How does an antibody grip a surface where hydrophobic side chains, exposed loop backbone and positive charges lie side by side? Each calls for different chemistry, and burying a polar group costs its interactions with water. This is the problem posed by our site on the bromodomain of human bromodomain-containing protein 9.

Target sequence: NESTPIQQLLEHFLRQLQRKDPHGFFAFPVTDAIAPGYSMIIKHPMDFGTMKDKIVANEYKSVTEFKADFKLMCDNAMTYNRPDTVYYKLAKKILHAGFKMMSKQ

Starting antibody Fv: VH: QVQLVQSGAEVKKPGASVKVSCKASGYTYTNFNINWMRQAPGQGLEWMGWIRLDNGGTTYADKFQGRVTFTLDTSISTAYMELSRLRSDDTAVYYCARLPVIKDDPEDYWGQGTLVTVSS VL: DVVMTQSPLSLPVTLGQPASISCRSSQSLVEDDDDDYLHWYLQKPGQSPQLLIYLASNRESGVPDRFSGSGSGTDFTLKISRVEAEDVGVYYCMQIFELPFTFGQGTKLEIK

Co-folded model of the target and the binder:
Amino acid sequence: NESTPIQQLLEHFLRQLQRKDPHGFFAFPVTDAIAPGYSMIIKHPMDFGTMKDKIVANEYKSVTEFKADFKLMCDNAMTYNRPDTVYYKLAKKILHAGFKMMSKQ
Amino acid sequence: QVQLVQSGAEVKKPGASVKVSCKASGYTYTNFNINWMRQAPGQGLEWMGWIRLDNGGTTYADKFQGRVTFTLDTSISTAYMELSRLRSDDTAVYYCARLPVIKDDPEDYWGQGTLVTVSS
Amino acid sequence: DVVMTQSPLSLPVTLGQPASISCRSSQSLVEDDDDDYLHWYLQKPGQSPQLLIYLASNRESGVPDRFSGSGSGTDFTLKISRVEAEDVGVYYCMQIFELPFTFGQGTKLEIK
């Protein structure tokens, strides 16, 4: 019931990462209803909401696993979306900035 | 090339609801948020929230939480804002807009505005 | 909420003279080495707002080069090097850094 030190660290990281997405583009899972063919292209979806749920459920055993999910989320956006879209450009930007932020701590 | 066209002016009584439409035309509507703003006569602009076009996810400013609902009909490229339990101070022009998010995507489009008048 | 404070609120200007509008935020609109999340809009009488400057200093396509934006962090400035009759209207700064997004009160530019 009481959060662990790794859960506290990861919740801190998640808050910082989500501040880089003020428009909430990555806040929730992408649906096929609005993004046609998404599940056919992206086999391992990820989003900030799912990452939060995994922290709460104590599913991350290391910071490395959390970073892998963050990278997965950004890579998915750069795979599904064309390079000239806001989702692609934002994913590329926050991937770099997010890893830089997490490496300083 | 992208145009956001809103529904026409409305006159409502206090306690009623209003639903404003915002249709994207002229270009294939894709990956951005539709923001909703309002402007009371002679006053400044106020952000009400947004709806994501990629998944229908919504965010509402706290002031409007519980009274406003944004919805999406992707089959006709149209977003909707419904404001309930109207009061006289809800009289305003309501705008939908796409706003710039990053330097490499400077797209900015505003609807023409929809005047909603709430009077007893 | 982030409070955006514009000055002046009323700006009478002689045609051909420069104009300057200040916008201050109650907190920084930039984190790390990112962009400053501030836009400048002009709302001409009877029209929707139109974007002039995005992310503090980037001029929107089609906007005359007499408009420029500068500043960072909490202090931002919109400058018009030579005011023309078509510049009449209300200017707003808008922050898109933190929810809820907020606007300044507006600066009404008039030709005197």
């Amino acid at each position: 019931n009481e959060s662990t030190p790794i859960q506290q660290l990861l919740e801190h990281f998640l808050r910082q990462l989500q501040r880089k997405d003020p428009h909430g583009f990555f806040a929730f899972p992408v649906t096929d209803a609005i993004a046609p063919g998404y599940s056919m292209i992206i086999k391992h979806p990820m989003d900030f909401g799912t990452m939060k749920d995994k922290i709460v459920a104590n599913e991350y055993k290391s910071v490395t696993e959390f970073k892998a999910d963050f990278k997965l989320m950004c890579d998915n956006a750069m795979t599904y979306n064309r390079p000239d879209t806001v989702y692609y450009k934002l994913a590329k930007k926050i991937l770099h900035a997010g890893f830089k932020m997490m490496s300083k701590q | 090339q992208v145009q956001l066209v809103q529904s026409g002016a409305e006159v409502k009584k206090p306690g009623a609801s209003v639903k404003v439409s915002c249709k994207a035309s002229g270009y294939t509507y894709t990956n951005f948020n539709i923001n909703w703003m309002r402007q009371a006569p002679g006053q400044g602009l106020e952000w009400m929230g947004w709806i994501r076009l990629d998944n229908g996810g919504t965010t509402y400013a706290d002031k409007f939480q519980g009274r406003v609902t944004f919805t999406l009909d992707t089959s006709i490229s149209t977003a909707y804002m419904e404001l309930s339990r109207l009061r006289s101070d809800d009289t305003a022009v309501y705008y939908c807009a796409r706003l710039p998010v990053i330097k490499d995507d400077p797209e900015d489009y505003w609807g023409q505005g929809t005047l909603v008048t709430v009077s007893s | 909420d982030v409070v955006m404070t514009q000055s002046p609120l009323s700006l009478p200007v002689t045609l051909g003279q420069p104009a300057s509008i200040s916008c201050r935020s109650s907190q920084s609109l930039v984190e790390d080495d990112d962009d400053d999340y501030l836009h400048w809009y002009l709302q001409k009488p009877g029209q929707s707002p139109q974007l002039l400057i995005y992310l503090a200093s980037n001029r929107e396509s089609g906007v005359p080069d007499r408009f420029s934006g500068s500043g960072s962090g909490t202090d931002f400035t919109l400058k018009i090097s030579r005011v023309e009759a078509e510049d009449v209207g209300v200017y707003y700064c808008m922050q898109i850094f933190e929810l809820p997004f907020t606007f300044g009160q507006g600066t009404k530019l008039e030709i005197k």

All structures and binding changes here are computed, with none measured in the lab. Numbering runs sequentially along each chain. Antibody residues carry the label VH or VL, and unlabelled residues belong to the target. Each step mutates the baseline, the best design so far.

## Step 1: Two positions in CDR-H3

What happens with VH I102L/D105F?

Prediction: The effect is positive, and this becomes the baseline. The starting antibody has no reliable modelled placement. Now VH Phe105 rests against Thr85, Val86 and Lys89, while VH Leu102 grazes Val86, Lys89, Leu90 and Lys93. The ring plausibly supplies useful nonpolar surface, though the two mutations share the credit.

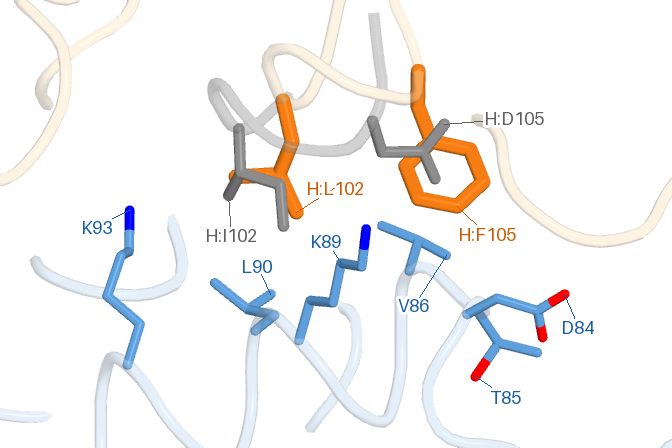
VH I102L/D105F, with old side chains in gray, new ones in orange, and target residues including Thr85, Val86 and Lys89 in blue. The close-ups each come from a single predicted structure, whose polar contacts are dashed; the description keeps to bonds found in a majority of the models.

## Step 2: CDR-H1 and two VL loops

How does VH N31W fare with VL D34Q/L99M?

Prediction: The combination is damaging. In the baseline, VH Asn31 lies against Val86 and Tyr87, VL Asp34 forms a salt bridge with Lys93, and VL Leu99 brushes Pro22. The variant cannot be placed reliably, perhaps because of tryptophan's bulk or the missing charge.

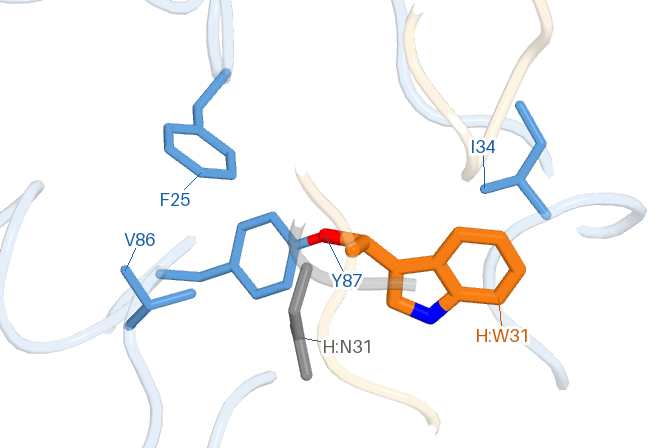
VH N31W with target Phe25, Val86 and Tyr87.

## Step 3: Tyrosine, glutamate and methionine

What about VH R52Y with VL D34E/F101M?

Prediction: The effect is strongly negative. In the baseline's CDR-H2, VH Arg52 hydrogen-bonds to the Gly24 and Phe25 backbone, while VL Phe101 covers Pro22 and His23. Glutamate keeps the charge that VL Asp34 offers Lys93, yet no dependable pose emerges, so the cause stays open.

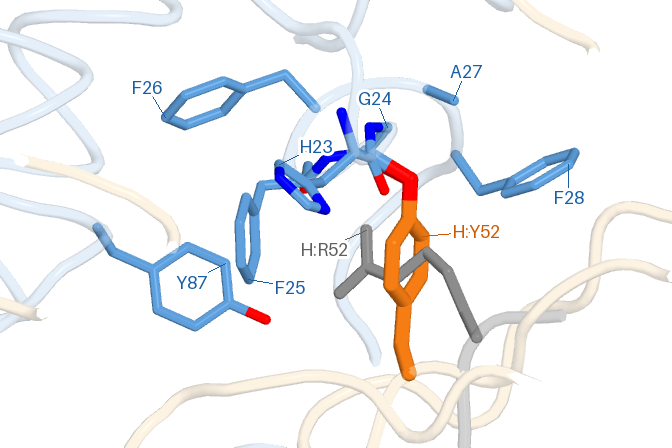
VH R52Y with target Gly24, Phe25 and Phe28.

## Step 4: A lysine and two tyrosines

How does the interface respond to VH N55K/L102Y/D104Y?

Prediction: These mutations are severely damaging, leaving the binding mode uncertain. VH Asn55 and VH Leu102 make only light contacts in the baseline, but VH Asp104 pairs with Lys89. Removing an acid and adding a lysine may suit this basic surface poorly.

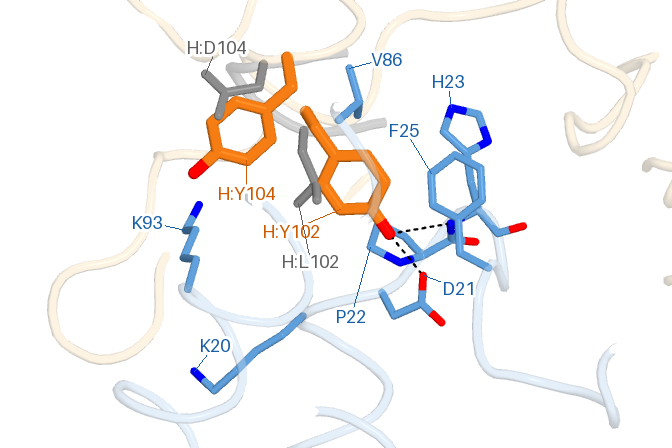
VH L102Y/D104Y, the old binder overlaid on the new pose, with target Pro22, His23 and Val86.

## Step 5: Two glutamines

What follows from VH G57Q with VL E98Q?

Prediction: The pair is tolerated, with about no net change, and the baseline stays. In CDR-H2, VH Gln57 lies against Phe28, which glycine hardly reaches. In CDR-L3, VL Gln98 gives up a salt bridge to Arg19, and VH Arg52 also loses its contacts with Phe25. Gains and losses may cancel.

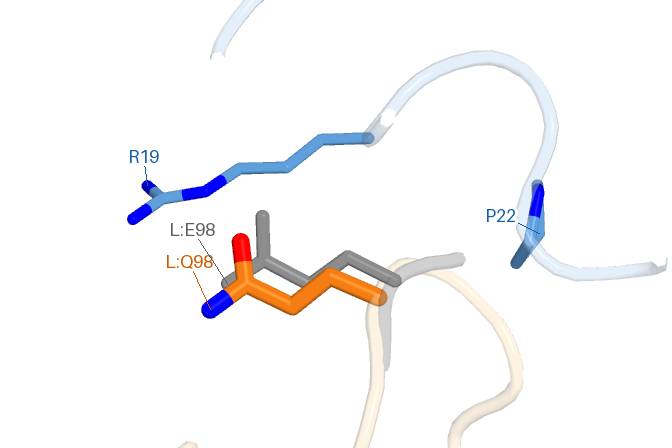
VL E98Q with target Arg19 and Pro22.

## Step 6: Smaller side chains

What does trimming through VH T58A and VL D32G do?

Prediction: The effect is negative, and the antibody has no trustworthy placement. In the baseline, VH Thr58 only skims Phe28, and VL Asp32 only skims Lys100. Such faint contacts do not explain the result.

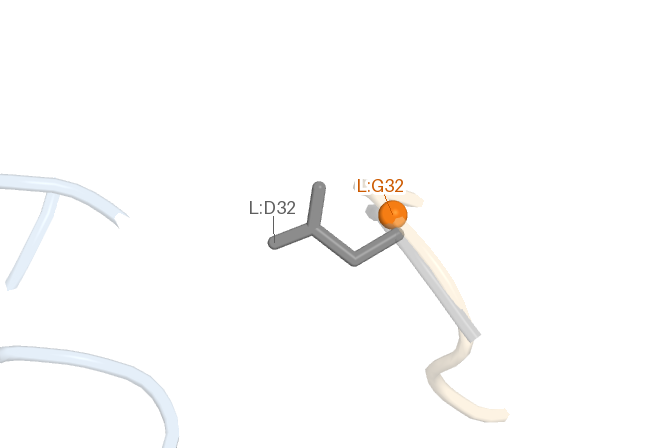
VL D32G, the old binder overlaid on the new pose, with no target residue close enough to draw.

## Step 7: Both CDR3 loops

Where does VH F105D with VL F97L lead?

Prediction: This pair is damaging. VH Asp105 only grazes the Thr85, Val86 and Lys89 patch that phenylalanine covers, and the neighbouring VH Asp104 loses its salt bridge to Lys89. VL position 97 stays in light contact with Arg19 and Pro22, making the lost VH ring the likelier cause.

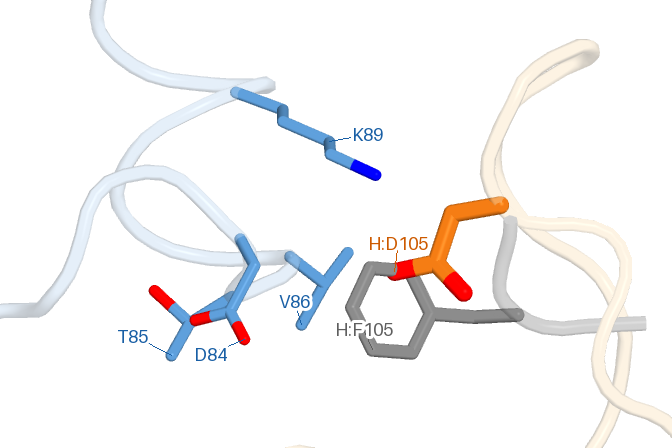
VH F105D with target Thr85, Val86 and Lys89.

## Step 8: Redistributing bulk

How do VH N31M/R52S and VL I96F compare with the baseline?

Prediction: They are tolerated, about level with it, and are not carried forward. VH Ser52 makes no stable contact, and VH Met31 keeps Tyr87 but releases Val86. Meanwhile VL Phe96 settles on Pro22, VH Phe32 meets Val86, and VL Glu31 pairs with Arg19. These gains may compensate for the missing arginine.

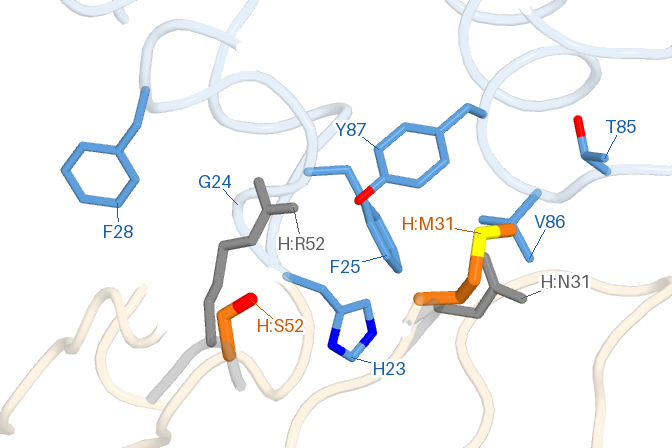
VH N31M/R52S with target Gly24, Phe25, Val86 and Tyr87.

## Step 9: Exchanging polar and nonpolar groups

What should we expect from VH N31I/F105N?

Prediction: The effect is strongly negative, with no convincing pose. Both original residues lie against Val86, so one target patch is altered from two CDRs. Losing the ring fits step 7, although the branched isoleucine may contribute.

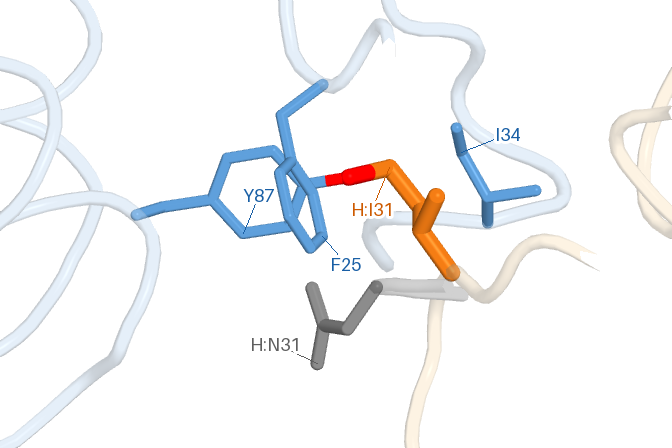
VH N31I, the old binder overlaid on the new pose, with target Phe25, Ile34 and Tyr87.

## Step 10: Amides in CDR-H2

What does VH D54N/G57Q do?

Prediction: The pair is advantageous and joins the baseline. VH Asn54 keeps aspartate's contact with Ile34, and VH Gln57 gains packing against Phe28, although VH Arg52 loses its backbone hydrogen bonds. A neutral amide may sit more comfortably than an acid beside nonpolar Ile34. VH G57Q also appears in the neutral step 5, so the accompanying mutation seems to matter.

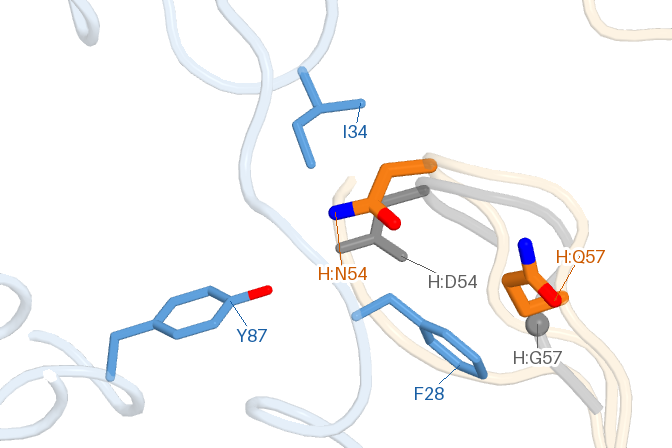
VH D54N/G57Q with target Phe28, Ile34 and Tyr87.

## Step 11: CDR-H1 and CDR-H3

How does the new baseline take VH N33T/P100Q?

Prediction: The mutations are highly damaging, and the pose becomes unreliable. In the baseline, VH Asn33 hydrogen-bonds to the His23 backbone, and VH Pro100 lightly touches His23. Threonine may miss that bond, while removing proline may loosen CDR-H3.

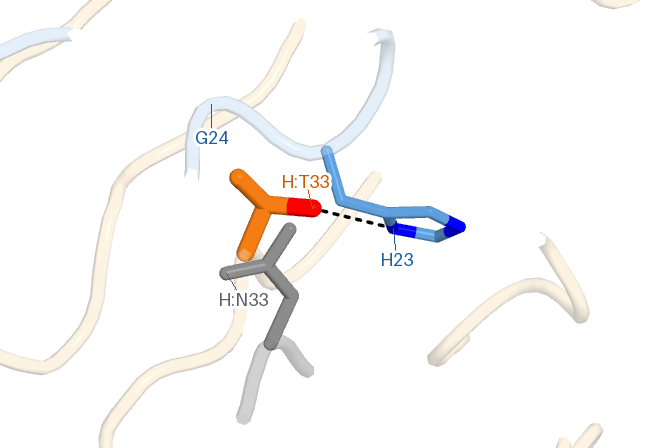
VH N33T with target His23 and Gly24.

## Step 12: Three aromatic substitutions

What comes of VH W50Y with VL D34W/L99W?

Prediction: The effect is negative. VH Tyr50 extends tryptophan's backbone hydrogen bonding from Pro22 to His23 and Gly24, and VL Trp99 bonds to the Pro22 backbone. VL Trp34 spreads over the helix around Lys93 but forfeits its salt bridge, and VL Glu31 loses one with Lys20. The added contacts may not repay the lost charge pairs.

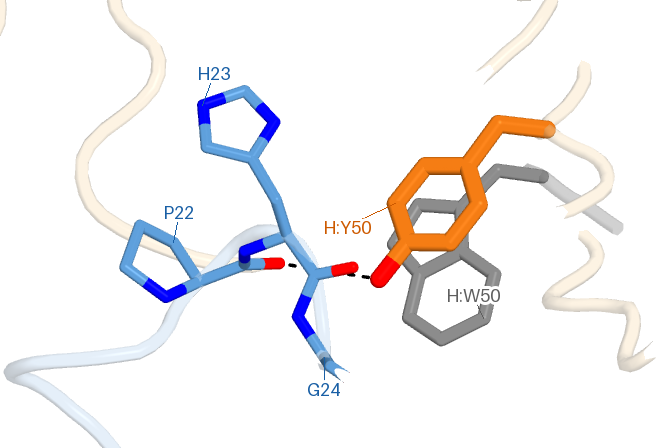
VH W50Y with target Pro22, His23 and Gly24.

## Step 13: CDR-L1 and CDR-L3

What if only VL changes, through D32G/F97L?

Prediction: This is probably damaging. VL Leu97 preserves packing against Arg19, but glycine removes the salt bridge that VL Asp32 makes with Lys104 in this baseline. VL Glu31 also parts from Lys20, so reduced charge pairing is a possible reason.

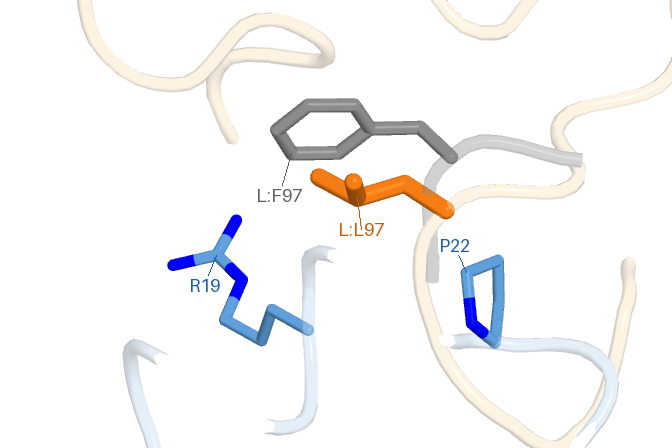
VL F97L with target Arg19 and Pro22.

## Step 14: Threonine and arginine

How does VH N33T/Q57R fare?

Prediction: The effect is negative. VH Arg57 still lies against Phe28, whereas VH Thr33 touches His23 without asparagine's backbone hydrogen bond. That loss would fit step 11, but the extra positive charge could also count.

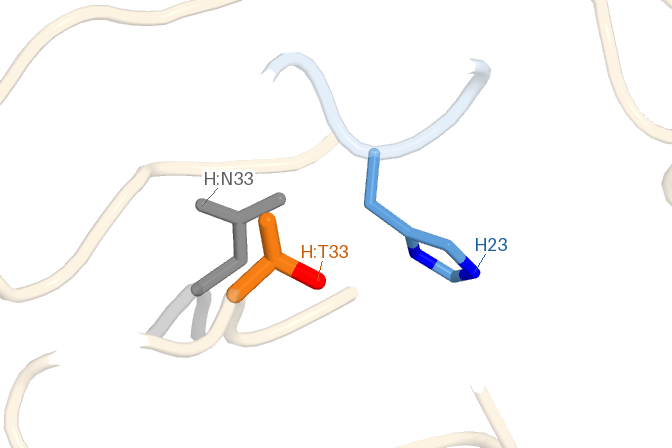
VH N33T with target His23.

## Step 15: CDR-H2 and CDR-H3

What happens when phenylalanine changes loops, in VH R52F/F105S?

Prediction: The exchange is severely damaging, with no dependable placement. In the baseline, VH Arg52 rests on Phe25 and hydrogen-bonds to Tyr87, a bond phenylalanine cannot make. Serine, in turn, is probably too small to replace VH Phe105 over Thr85 and Val86.

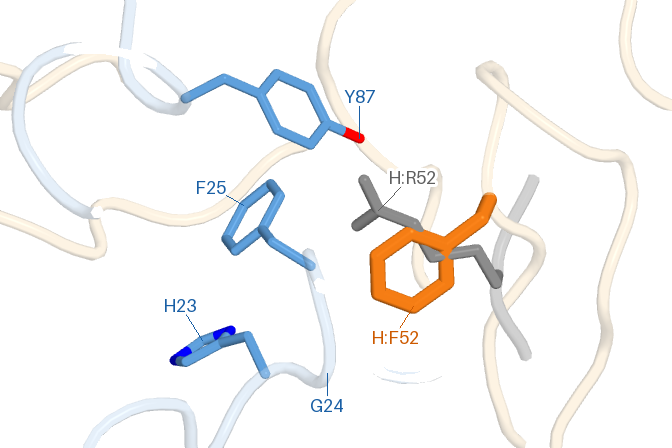
VH R52F with target Phe25 and Tyr87.

## Step 16: Glycine and aspartate

Where does VH N31G/F105D rank?

Prediction: The effect is negative. VH Gly31 only brushes Tyr87, against which asparagine packs. VH Asp105 gains a hydrogen bond to the Val86 backbone, but VH Asn33 and VH Trp50 lose theirs to His23 and Pro22. A new local bond apparently need not offset losses elsewhere.

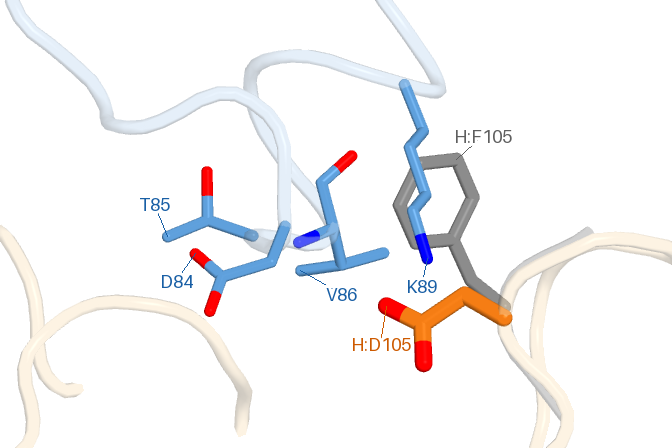
VH F105D, the old binder overlaid on the new pose, with target Thr85, Val86 and Lys89.

## Step 17: A tyrosine in each chain

What results from VH R52Y with VL E98Y?

Prediction: The pair is strongly damaging. VH Tyr52 keeps arginine's partners, Phe25 and Tyr87, and adds a backbone hydrogen bond, but VH Trp50 loses its hold on Pro22 and Gly24. VL Tyr98 gives up the salt bridge to Arg19. Either disturbance could be responsible.

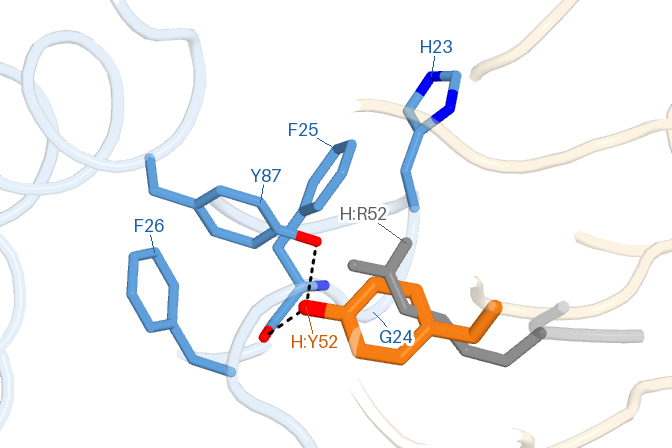
VH R52Y with target Gly24, Phe25 and Tyr87.

## Step 18: Two aspartates and a leucine

What do VH Y29D and VL E31D/I96L bring?

Prediction: The effect is strongly positive, and all three enter the baseline. In CDR-L1, VL position 31 switches its salt bridge from Lys20 to Lys93. VL Asp33 also engages Lys93 as VL Asp34 loses that bridge, and VL Asp32 meets Ala97. VH position 29 has no stable contact before or after, and VL position 96 still grazes Pro22 and His23. Gathering acids around Lys93 is a plausible explanation, though no mutation is tested alone.

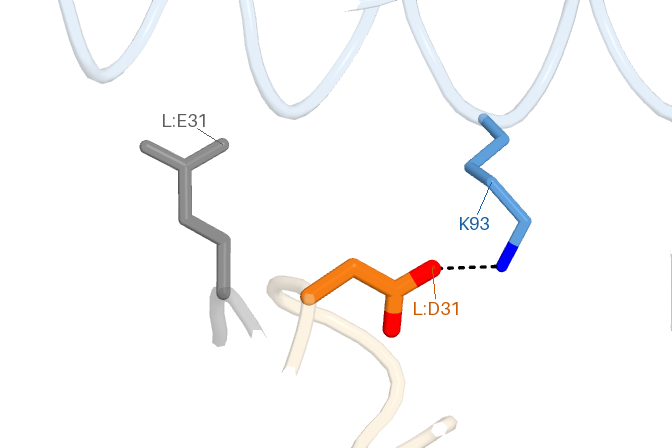
VL E31D, the old binder overlaid on the new pose, with target Lys93.

## Step 19: Isoleucine and proline

How does CDR-H3 respond to VH V101I/D104P?

Prediction: The effect is slightly negative. VH Ile101 keeps valine's contacts with His23 and Phe25. VH Pro104 still touches Lys89 but cannot form the salt bridge, and VH Leu102 loses packing against Lys89 and Lys93. A new hydrogen bond from VL Tyr37 to Lys93 may soften the cost.

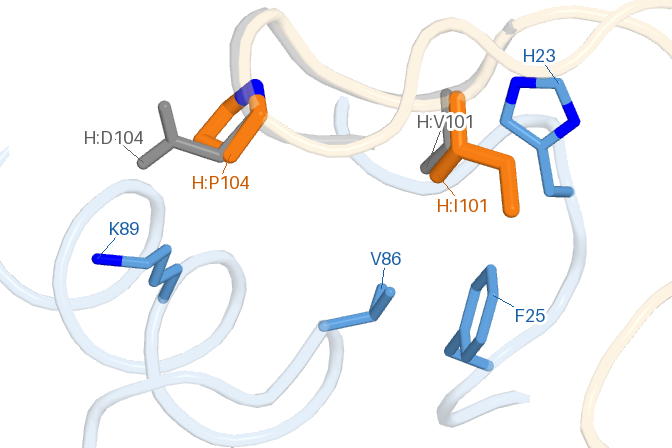
VH V101I/D104P with target His23, Phe25 and Lys89.

## What this target wants

The top-ranked variant is that of step 18, predicted to bind far better than the start. It carries VH Y29D/D54N/G57Q/I102L/D105F and VL E31D/I96L.

Final sequence: VH: QVQLVQSGAEVKKPGASVKVSCKASGYTDTNFNINWMRQAPGQGLEWMGWIRLNNGQTTYADKFQGRVTFTLDTSISTAYMELSRLRSDDTAVYYCARLPVLKDFPEDYWGQGTLVTVSS VL: DVVMTQSPLSLPVTLGQPASISCRSSQSLVDDDDDDYLHWYLQKPGQSPQLLIYLASNRESGVPDRFSGSGSGTDFTLKISRVEAEDVGVYYCMQLFELPFTFGQGTKLEIK

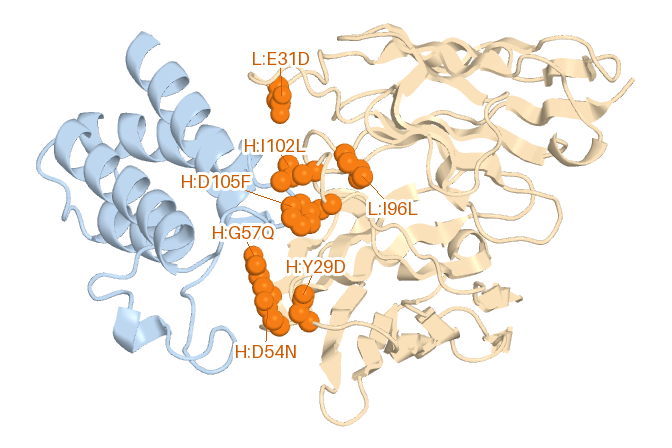
The whole final complex, with the target pale blue, the binder pale orange and side chains that differ from the start as orange spheres.

Along the target loop from Pro22 to Phe28, the predictions favor backbone hydrogen bonds surrounded by packing. VH Asn33 and VH Trp50 supply the bonds, while nonpolar VH Val101, VL Leu99 and VL Phe101 cover the loop. Neutral amides suit VH positions 31, 54 and 57, against Tyr87, Ile34 and Phe28 respectively, and VH Arg52 spans Phe25 and Tyr87.

From Thr85 to Lys93, they favor an aromatic ring at VH 105 and leucine at VH 102, with acids to meet the lysines: VH Asp104 for Lys89, and VL aspartates 31, 33 and 35 for Lys93.

The predictions argue against small polar residues at VH 105, aromatics at VH 52, threonine at VH 33, and stripping acids from CDR-L1. Since every step combines mutations, these preferences are inferred from recurring patterns, and a mutation that adds contacts locally can still belong to a variant with weaker predicted binding.